The starting design is a 67-residue helical minibinder modelled against a zinc-binding CMP/dCMP deaminase from Pseudomonadota. Every structure and outcome described here is computed, not measured.

Target sequence: MADRIDYWMDQAALAATQSKDRSRKVGCAIVDERHGVVVSTGWNGFPRGVNDNVEARHERPAKYKWTEHAERNAIFNAARRGTSTDGCTIFLPWFPCSDCARAIIQSGISRIVCVTHDDNDAQWSADMDVAASMLVEADVHIQYVAGREAPKAGA

Starting design: SIEELLPKLKSNLEGLTEELVEEVREQAQKEIEEEEDEDDEDDEDRRRRIIIRIALRVLWRAQREKR

In silico complex, binder last:
């Protein structure tokens, strides 16, 4: 039911807390829904062993070349442990970029669950047009869920 | 074409009901016609991207309004 999806989204949100990114902490969870098991998690950050104490590397636009995305980290975390992501679902805070869409497709992930955008189209990019086209063509299923709110609205 | 793409979208996009598919059809037709560049036969790929974007927009707006 819907509360299981909330549970998986909470796993993604928890992964985000491990991110050291200074502007936006992103996390995700890859789940084998058939067996009810989290296969992998990931968060955005510099690759393992890459020095993240160099200030210039955190400044825009350089940071976009140094930082790895949560989605790709989760996929590679599974790969490093020899764990298959084939037929799994990835739970994300928002729609993926084209780079991550390619990784999702090639890893055998068959379903994406992500949070709806705000009512304003400014958060949708031309890059996401490409991502969406690839995902649809590759038969990766897409589900949007409303963002999670505390019981008190807006808190 | 849009008629070939809509069934695939309905299958791939969870929660895209028949009612929402009709909304996608209407919005996509309007947006494509407003482009008014009919001599660009190589834009079939661009039209497909527009349709997909509209479908996702219709879907996420509907999901935000779900009770």
């Amino acid at each position: 039911m819907a509360d299981r999806i909330d549970y998986w989204m909470d796993q993604a949100a928890l992964a985000a807390t491990q991110s050291k990114d200074r502007s936006r902490k992103v996390g995700c969870a890859i789940v084998d829904e058939r067996h009810g098991v989290v296969v992998s998690t990931g968060w955005n950050g510099f690759p393992r062993g890459v020095n993240d104490n160099v200030e210039a590397r955190h400044e825009r636009p350089a940071k976009y070349k140094w930082t790895e995305h949560a989605e790709r980290n989760a996929i590679f975390n599974a790969a490093r442990r020899g764990t298959s992501t084939d037929g799994c679902t990835i739970f994300l805070p928002w729609f993926p970029c084209s780079d991550c869409a390619r990784a999702i497709i090639q890893s055998g992930i068959s379903r994406i669950v992500c949070v709806t955008h705000d009512d304003n189209d400014a958060q949708w990019s031309a890059d996401m047009d490409v991502a969406a086209s690839m995902l649809v063509e590759a038969d990766v299923h897409i589900q949007y869920v409303a963002g999670r709110e505390a019981p008190k609205a807006g808190a | 074409s849009i008629e070939e793409l809509l069934p695939k979208l309905k299958s791939n996009l969870e929660g895209l009901t028949e009612e929402l598919v009709e909304e996608v059809r209407e919005q996509a037709q309007k947006e494509i016609e407003e482009e008014e560049d009919e001599d660009d036969e190589d834009d079939e790929d661009r039209r497909r991207r527009i349709i997909i974007r509209i479908a996702l927009r219709v879907l996420w707006r509907a999901q935000r309004e779900k009770r």

The binder's first helix and the following loop lie along target residues 136 to 143, pairing backbones with Ile142. Its third helix sets Ile52 against a target helix, Leu56 among the target's Phe95, Trp124, Ile142 and Tyr144, and Trp60 against Thr116, His117 and Tyr144. Binder Lys8, Glu14 and Arg53 form salt bridges with target Asp139, Arg111 and Asp129, respectively. Throughout, residues numbered above 67 belong to the target.

## Step 1: positions 11, 52 and 60

Mutating serine 11 to glutamate, isoleucine 52 to glutamine and tryptophan 60 to glutamine gives a design inferior by the score. Gln60 adds hydrogen bonds to target His117. However, position 11 loses its bond to His141, and Gln52, though bonded to Ser133, leaves Ala132 and Val136, which may outweigh that gain.

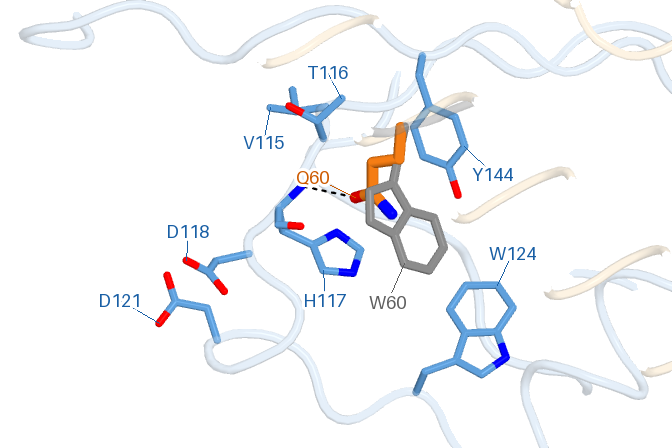
Tryptophan 60 to glutamine near target Thr116, His117 and Tyr144, with the old side chain gray, the new one orange and target residues blue. These views use one predicted model apiece and draw its polar contacts as dashes; the text counts only contacts that most of the models share.

## Step 2: positions 11 and 61

With serine 11 to proline and arginine 61 to asparagine, the predicted effect is negative. Pro11 keeps the backbone bond to target His141, and Arg61 had little contact to lose. Proline may strain the first helix, since neighboring Asn12 loses its bond to Val136.

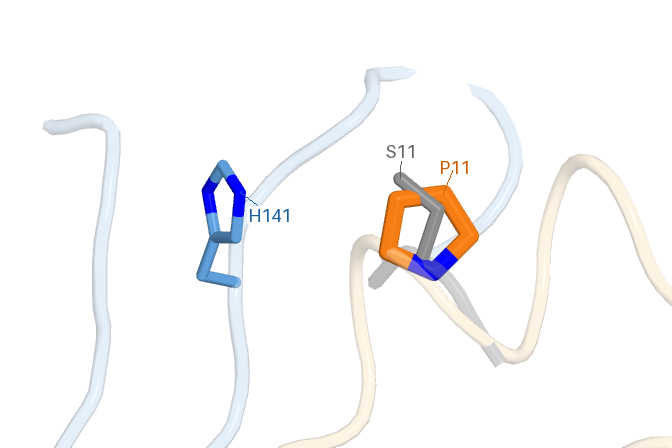
Serine 11 to proline beside target His141.

## Step 3: positions 57 and 59

The design carrying arginine 57 to histidine and leucine 59 to phenylalanine is predicted to bind far worse. His57 trades a salt bridge with target Asp121 for contact with Trp124. Phe59 adds Gln143, but Leu56 loses Ile142 and Tyr144, suggesting that the bulkier ring disturbs nearby packing.

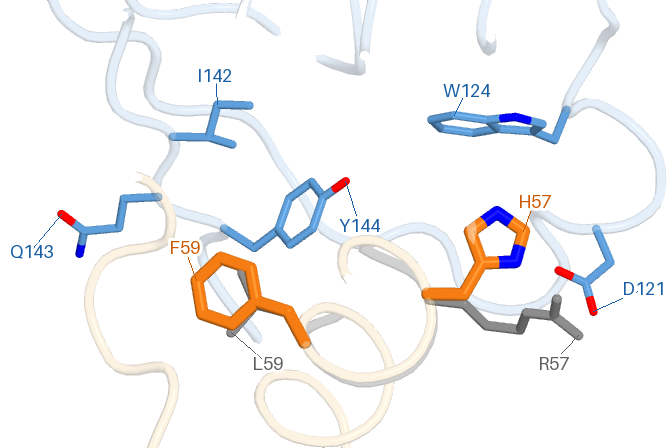
Arginine 57 to histidine and leucine 59 to phenylalanine near target Asp121, Trp124 and Tyr144.

## Step 4: positions 53 and 59

Arginine 53 to glycine, with leucine 59 to methionine, is inferior by the score. Met59 still rests on target Tyr144. Glycine, which also tends to weaken helices, gives up the Asp129 salt bridge and most contact with Trp124, making it the likelier cause.

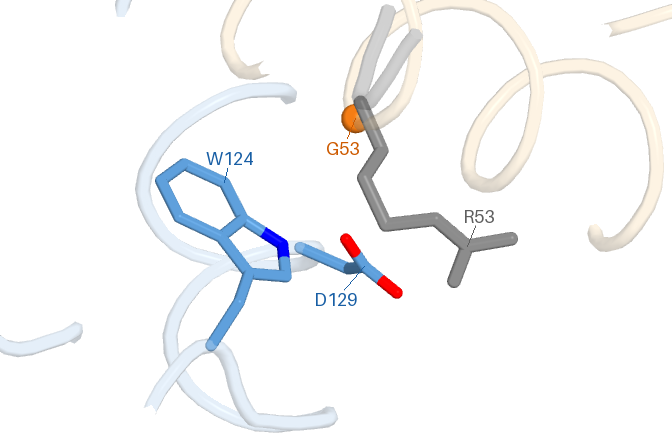
Arginine 53 to glycine near target Trp124 and Asp129.

## Step 5: positions 12 and 13

The predicted effect of asparagine 12 to histidine and leucine 13 to glutamine is strongly negative. Both original residues engage target Ile142, through backbone pairing and hydrophobic contact respectively. The variant cannot be placed reliably, so its contacts offer no explanation.

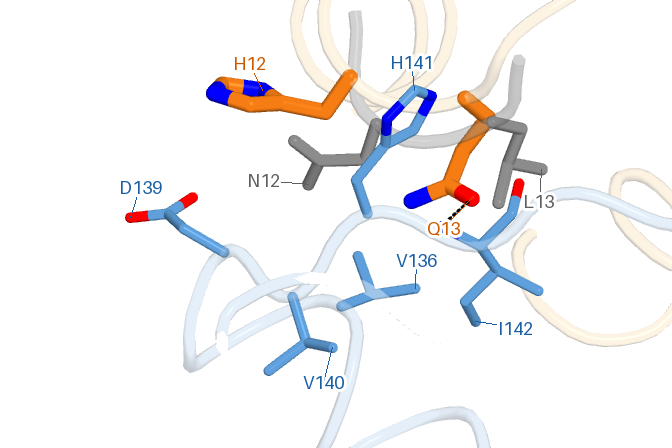
Asparagine 12 to histidine and leucine 13 to glutamine near target Val136, His141 and Ile142.

## Step 6: positions 56 and 61

After leucine 56 to arginine and arginine 61 to glycine, the binder is predicted to bind much worse. Arg56 touches target Trp124 and Tyr144 but loses Phe95 and Ile142. A charge probably suits this hydrophobic patch poorly, and Gly61 may also loosen the helix.

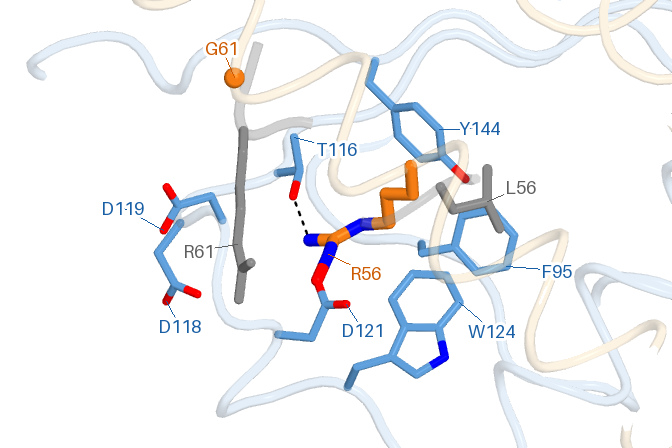
Leucine 56 to arginine and arginine 61 to glycine near target Phe95, Asp121, Trp124 and Tyr144.

## Step 7: positions 9, 12 and 14

Together, leucine 9 to aspartate, asparagine 12 to methionine and glutamate 14 to methionine are far inferior by the score. The binder shifts, and Asp9 and Met12 meet target His141. Leu9's contact with Val136, the backbone pairing with Ile142 and the salt bridges to Arg111 and Asp139 all disappear, apparently unseating this end of the interface.

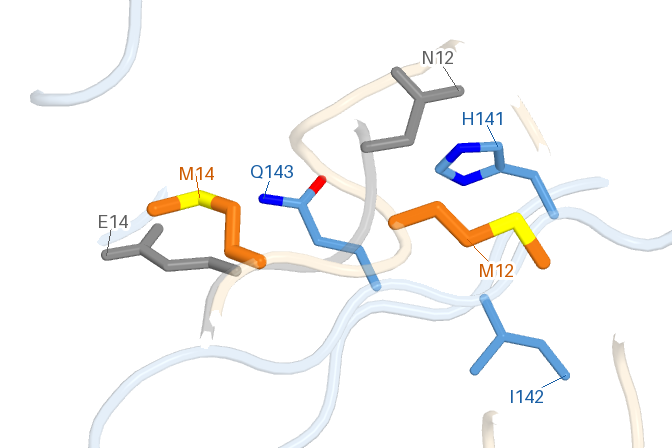
Asparagine 12 and glutamate 14, each to methionine, near target His141, Ile142 and Gln143, with the old binder laid onto the new pose.

## Step 8: positions 49, 53 and 63

Arginine 49 to histidine, arginine 53 to aspartate and glutamine 63 to tyrosine have a strongly negative predicted effect. No dependable binding geometry emerges. Both arginines originally meet target Asp129, so losing their positive charge and adding an acid is a plausible cause.

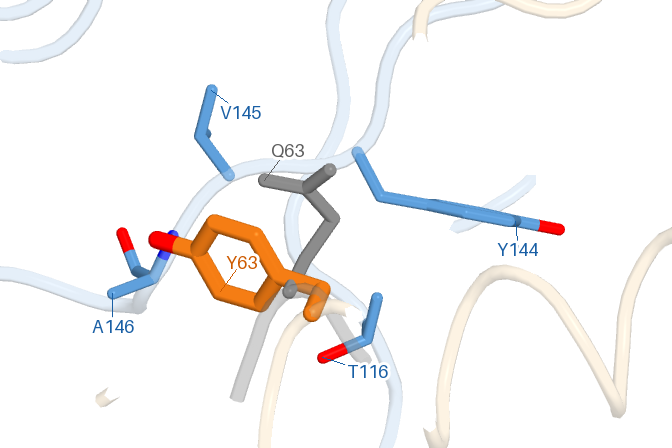
Glutamine 63 to tyrosine near target Thr116, Tyr144 and Val145.

## Step 9: positions 9, 49 and 52

Combining leucine 9 to methionine, arginine 49 to lysine and isoleucine 52 to asparagine yields a design predicted to bind far worse. Met9 leaves target Val136, Lys49 sits by Glu137 instead of Asp129, and Asn52 retains only Val136. Lys8 also loses its contacts, suggesting that the hydrophobic packing around Val136 helps position the first helix.

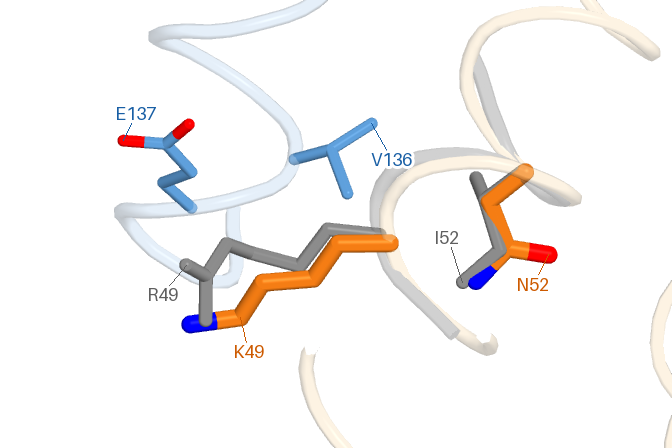
Isoleucine 52 to asparagine and arginine 49 to lysine near target Val136 and Glu137, with the old binder laid onto the new pose.

## Step 10: positions 8 and 60

Lysine 8 to methionine plus tryptophan 60 to threonine is inferior by the score. Thr60 preserves the tryptophan's packing partners and bonds to the backbone of target His117. Met8 keeps Val136 but loses Glu137 and the Asp139 salt bridge, which may explain the decline.

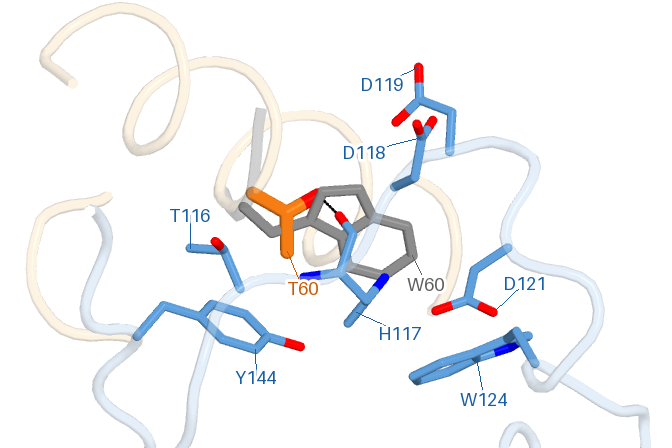
Tryptophan 60 to threonine near target Thr116, His117 and Tyr144.

## Step 11: positions 14 and 56

For glutamate 14 to threonine and leucine 56 to alanine, the predicted effect is sharply negative. Thr14 maintains the backbone pairing but not the salt bridge with target Arg111. Ala56 no longer reaches Phe95 or Ile142, probably leaving the hydrophobic patch underfilled.

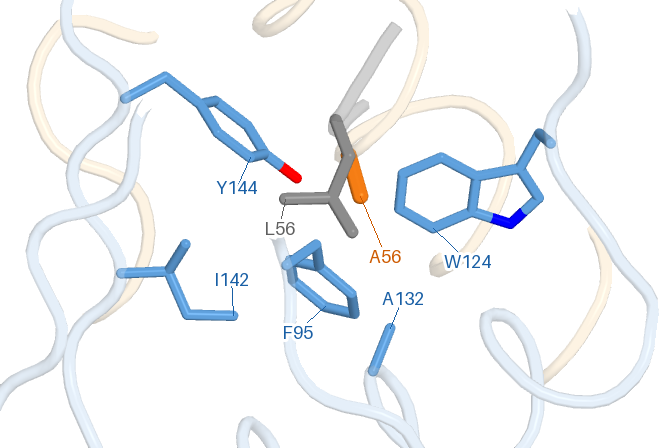
Leucine 56 to alanine among target Phe95, Trp124, Ile142 and Tyr144.

## Step 12: positions 8 and 60

With lysine 8 to valine and tryptophan 60 to leucine, the design is predicted to bind worse. Val8 only grazes target Val136 and cannot pair with Asp139. Leu60 keeps Thr116 and Tyr144 but loses His117. Either loss could contribute.

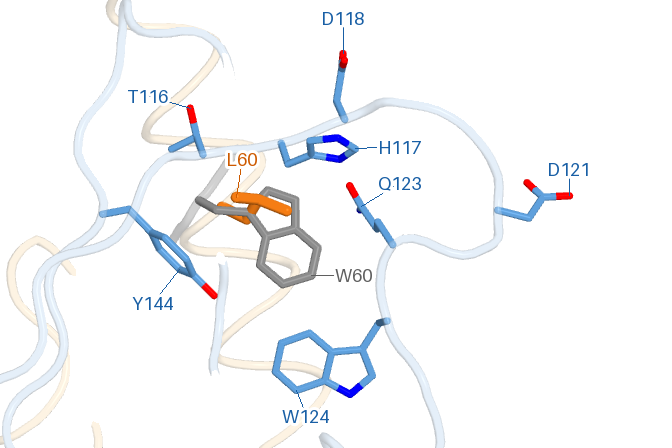
Tryptophan 60 to leucine near target Thr116, His117 and Tyr144.

## Step 13: positions 8 and 63

Lysine 8 to tyrosine and glutamine 63 to methionine make the design inferior by the score. Met63 stays on target Tyr144, while Tyr8 hydrogen-bonds to Asp139 and the Val136 backbone. These neutral bonds may not fully replace lysine's salt bridge.

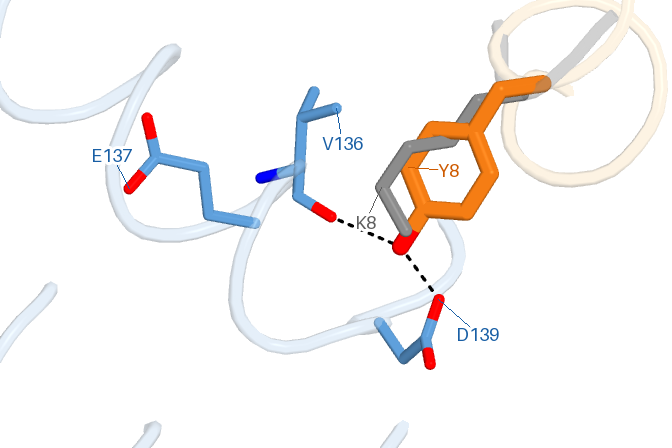
Lysine 8 to tyrosine near target Val136, Glu137 and Asp139.

## Step 14: positions 14 and 52

A negative predicted effect follows glutamate 14 to glutamine and isoleucine 52 to glutamate. The binder moves, and Gln14 loses its links to target Arg111 and Ile142. Glu52 keeps only Val136, again suggesting that polar groups fit this helix surface less well than isoleucine.

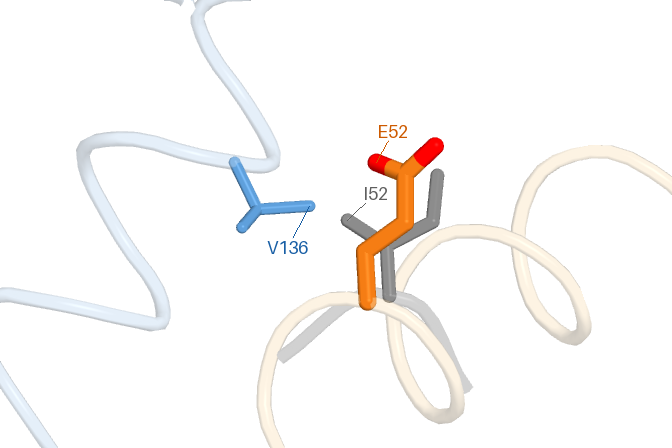
Isoleucine 52 to glutamate beside target Val136, with the old binder laid onto the new pose.

## Step 15: positions 53 and 60

The variant with arginine 53 to aspartate and tryptophan 60 to tyrosine is predicted to bind much worse. Tyr60 retains target Thr116 and Tyr144 but not His117. Asp53 leaves Trp124 and puts a negative charge beside Asp129, likely turning attraction into repulsion.

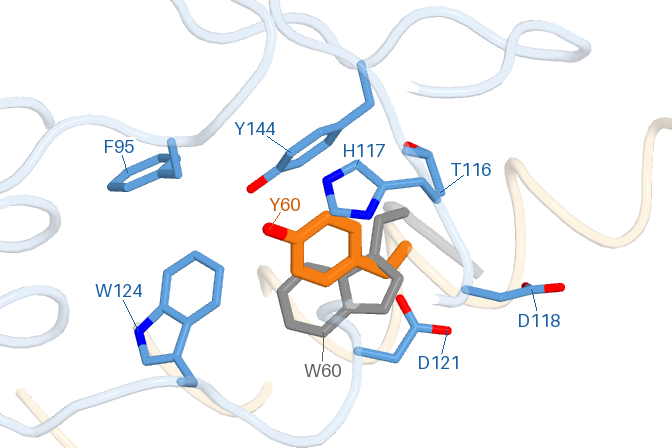
Tryptophan 60 to tyrosine near target Thr116, His117 and Tyr144.

## Step 16: positions 27 and 60

Glutamine 27 to lysine with tryptophan 60 to glutamine is superior by the score, and replaces the starting design as the running best. Position 27 stays off the interface. Gln60 still packs against target Thr116 and Tyr144, and now hydrogen-bonds to Tyr144 and the His117 backbone. Its amide plausibly suits this polar edge, although Lys27 may contribute indirectly. If so, the other mutations in step 1 probably masked the benefit of Gln60.

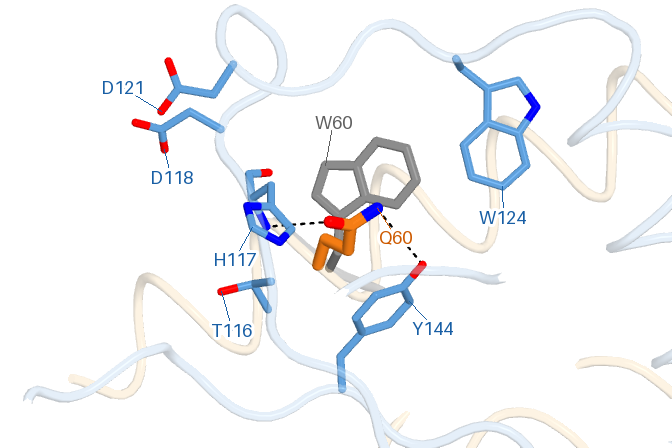
Tryptophan 60 to glutamine near target Thr116, His117 and Tyr144.

## Step 17: positions 53 and 64

Against the new running best, arginine 53 to leucine and arginine 64 to glutamine have a strongly negative predicted effect. Gln64 preserves the contacts with target Thr116 and His117. Leu53 keeps Trp124 but loses the Asp129 salt bridge, suggesting that packing alone is insufficient there. Glycine cost less in step 4, however, so that bridge may not be the whole explanation.

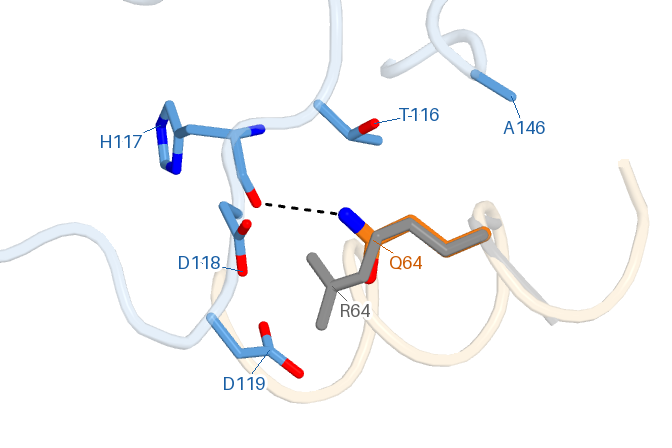
Arginine 64 to glutamine near target Thr116, His117 and Asp118.

## Step 18: positions 12, 63 and 65

With asparagine 12 to leucine, glutamine 63 to glutamate and glutamate 65 to alanine, the design is predicted to bind better and becomes the running best. Leu12 gives up a hydrogen bond to target Val136 but packs against Val136, Asp139 and His141. Unlike Met12 in step 7, it retains the backbone pairing with Ile142. Glu63 extends from Tyr144 to Thr116 and Val145, while Ala65 has no lasting target contact. Broader packing may explain the gain, but no single mutation is isolated.

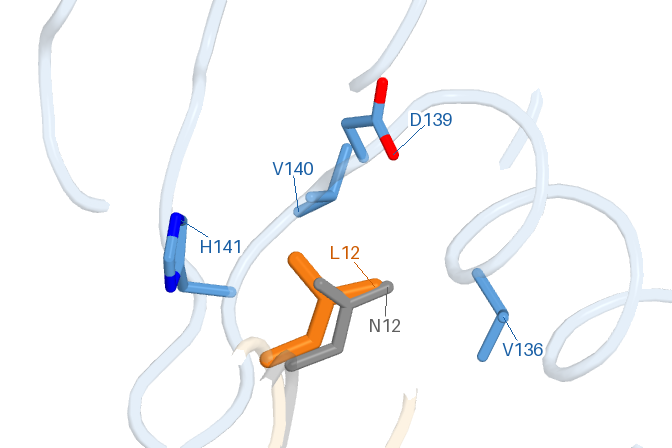
Asparagine 12 to leucine near target Val136, Asp139 and His141.

## The resulting design

The overall best carries Lys27 and Gln60 from step 16 and Leu12, Glu63 and Ala65 from step 18. It is superior to the start by the score, and its interface is predicted with confidence.

Final design: SIEELLPKLKSLLEGLTEELVEEVREKAQKEIEEEEDEDDEDDEDRRRRIIIRIALRVLQRAERAKR

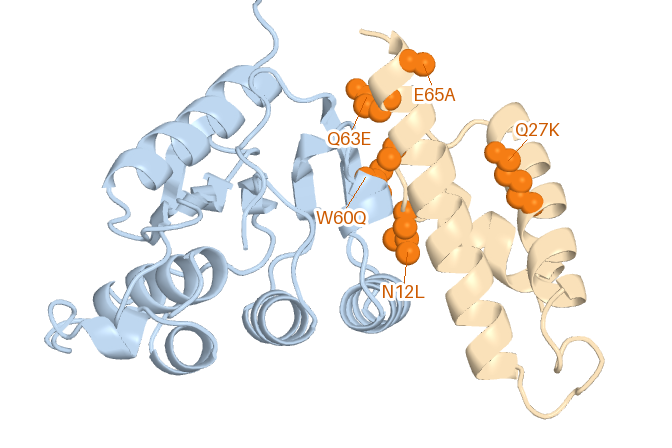
The final complex, with the target pale blue, the binder pale orange and side chains that differ from the start as orange spheres.

## What the target wants

The predictions favor a hydrophobic center, with binder Leu56 against target Phe95, Trp124 and Ile142, and Leu9, Leu12 and Ile52 around Val136. Binder positions 12 and 14 should keep their backbone pairing with Ile142, with Leu13 packed alongside.

Around this center, they favor complementary charges: binder Lys8 for target Asp139, Glu14 for Arg111 and Arg53 for Asp129. At the polar edge formed by target Thr116, His117 and Tyr144, the preferred design has a hydrogen-bonding glutamine at 60, supported by Glu63 and Arg64.

The predictions disfavor polar residues at 52, a small or charged residue at 56, and replacing Lys8, Glu14 or Arg53, particularly with an acid at 53. Because every step combines mutations, these preferences for individual positions remain inferences.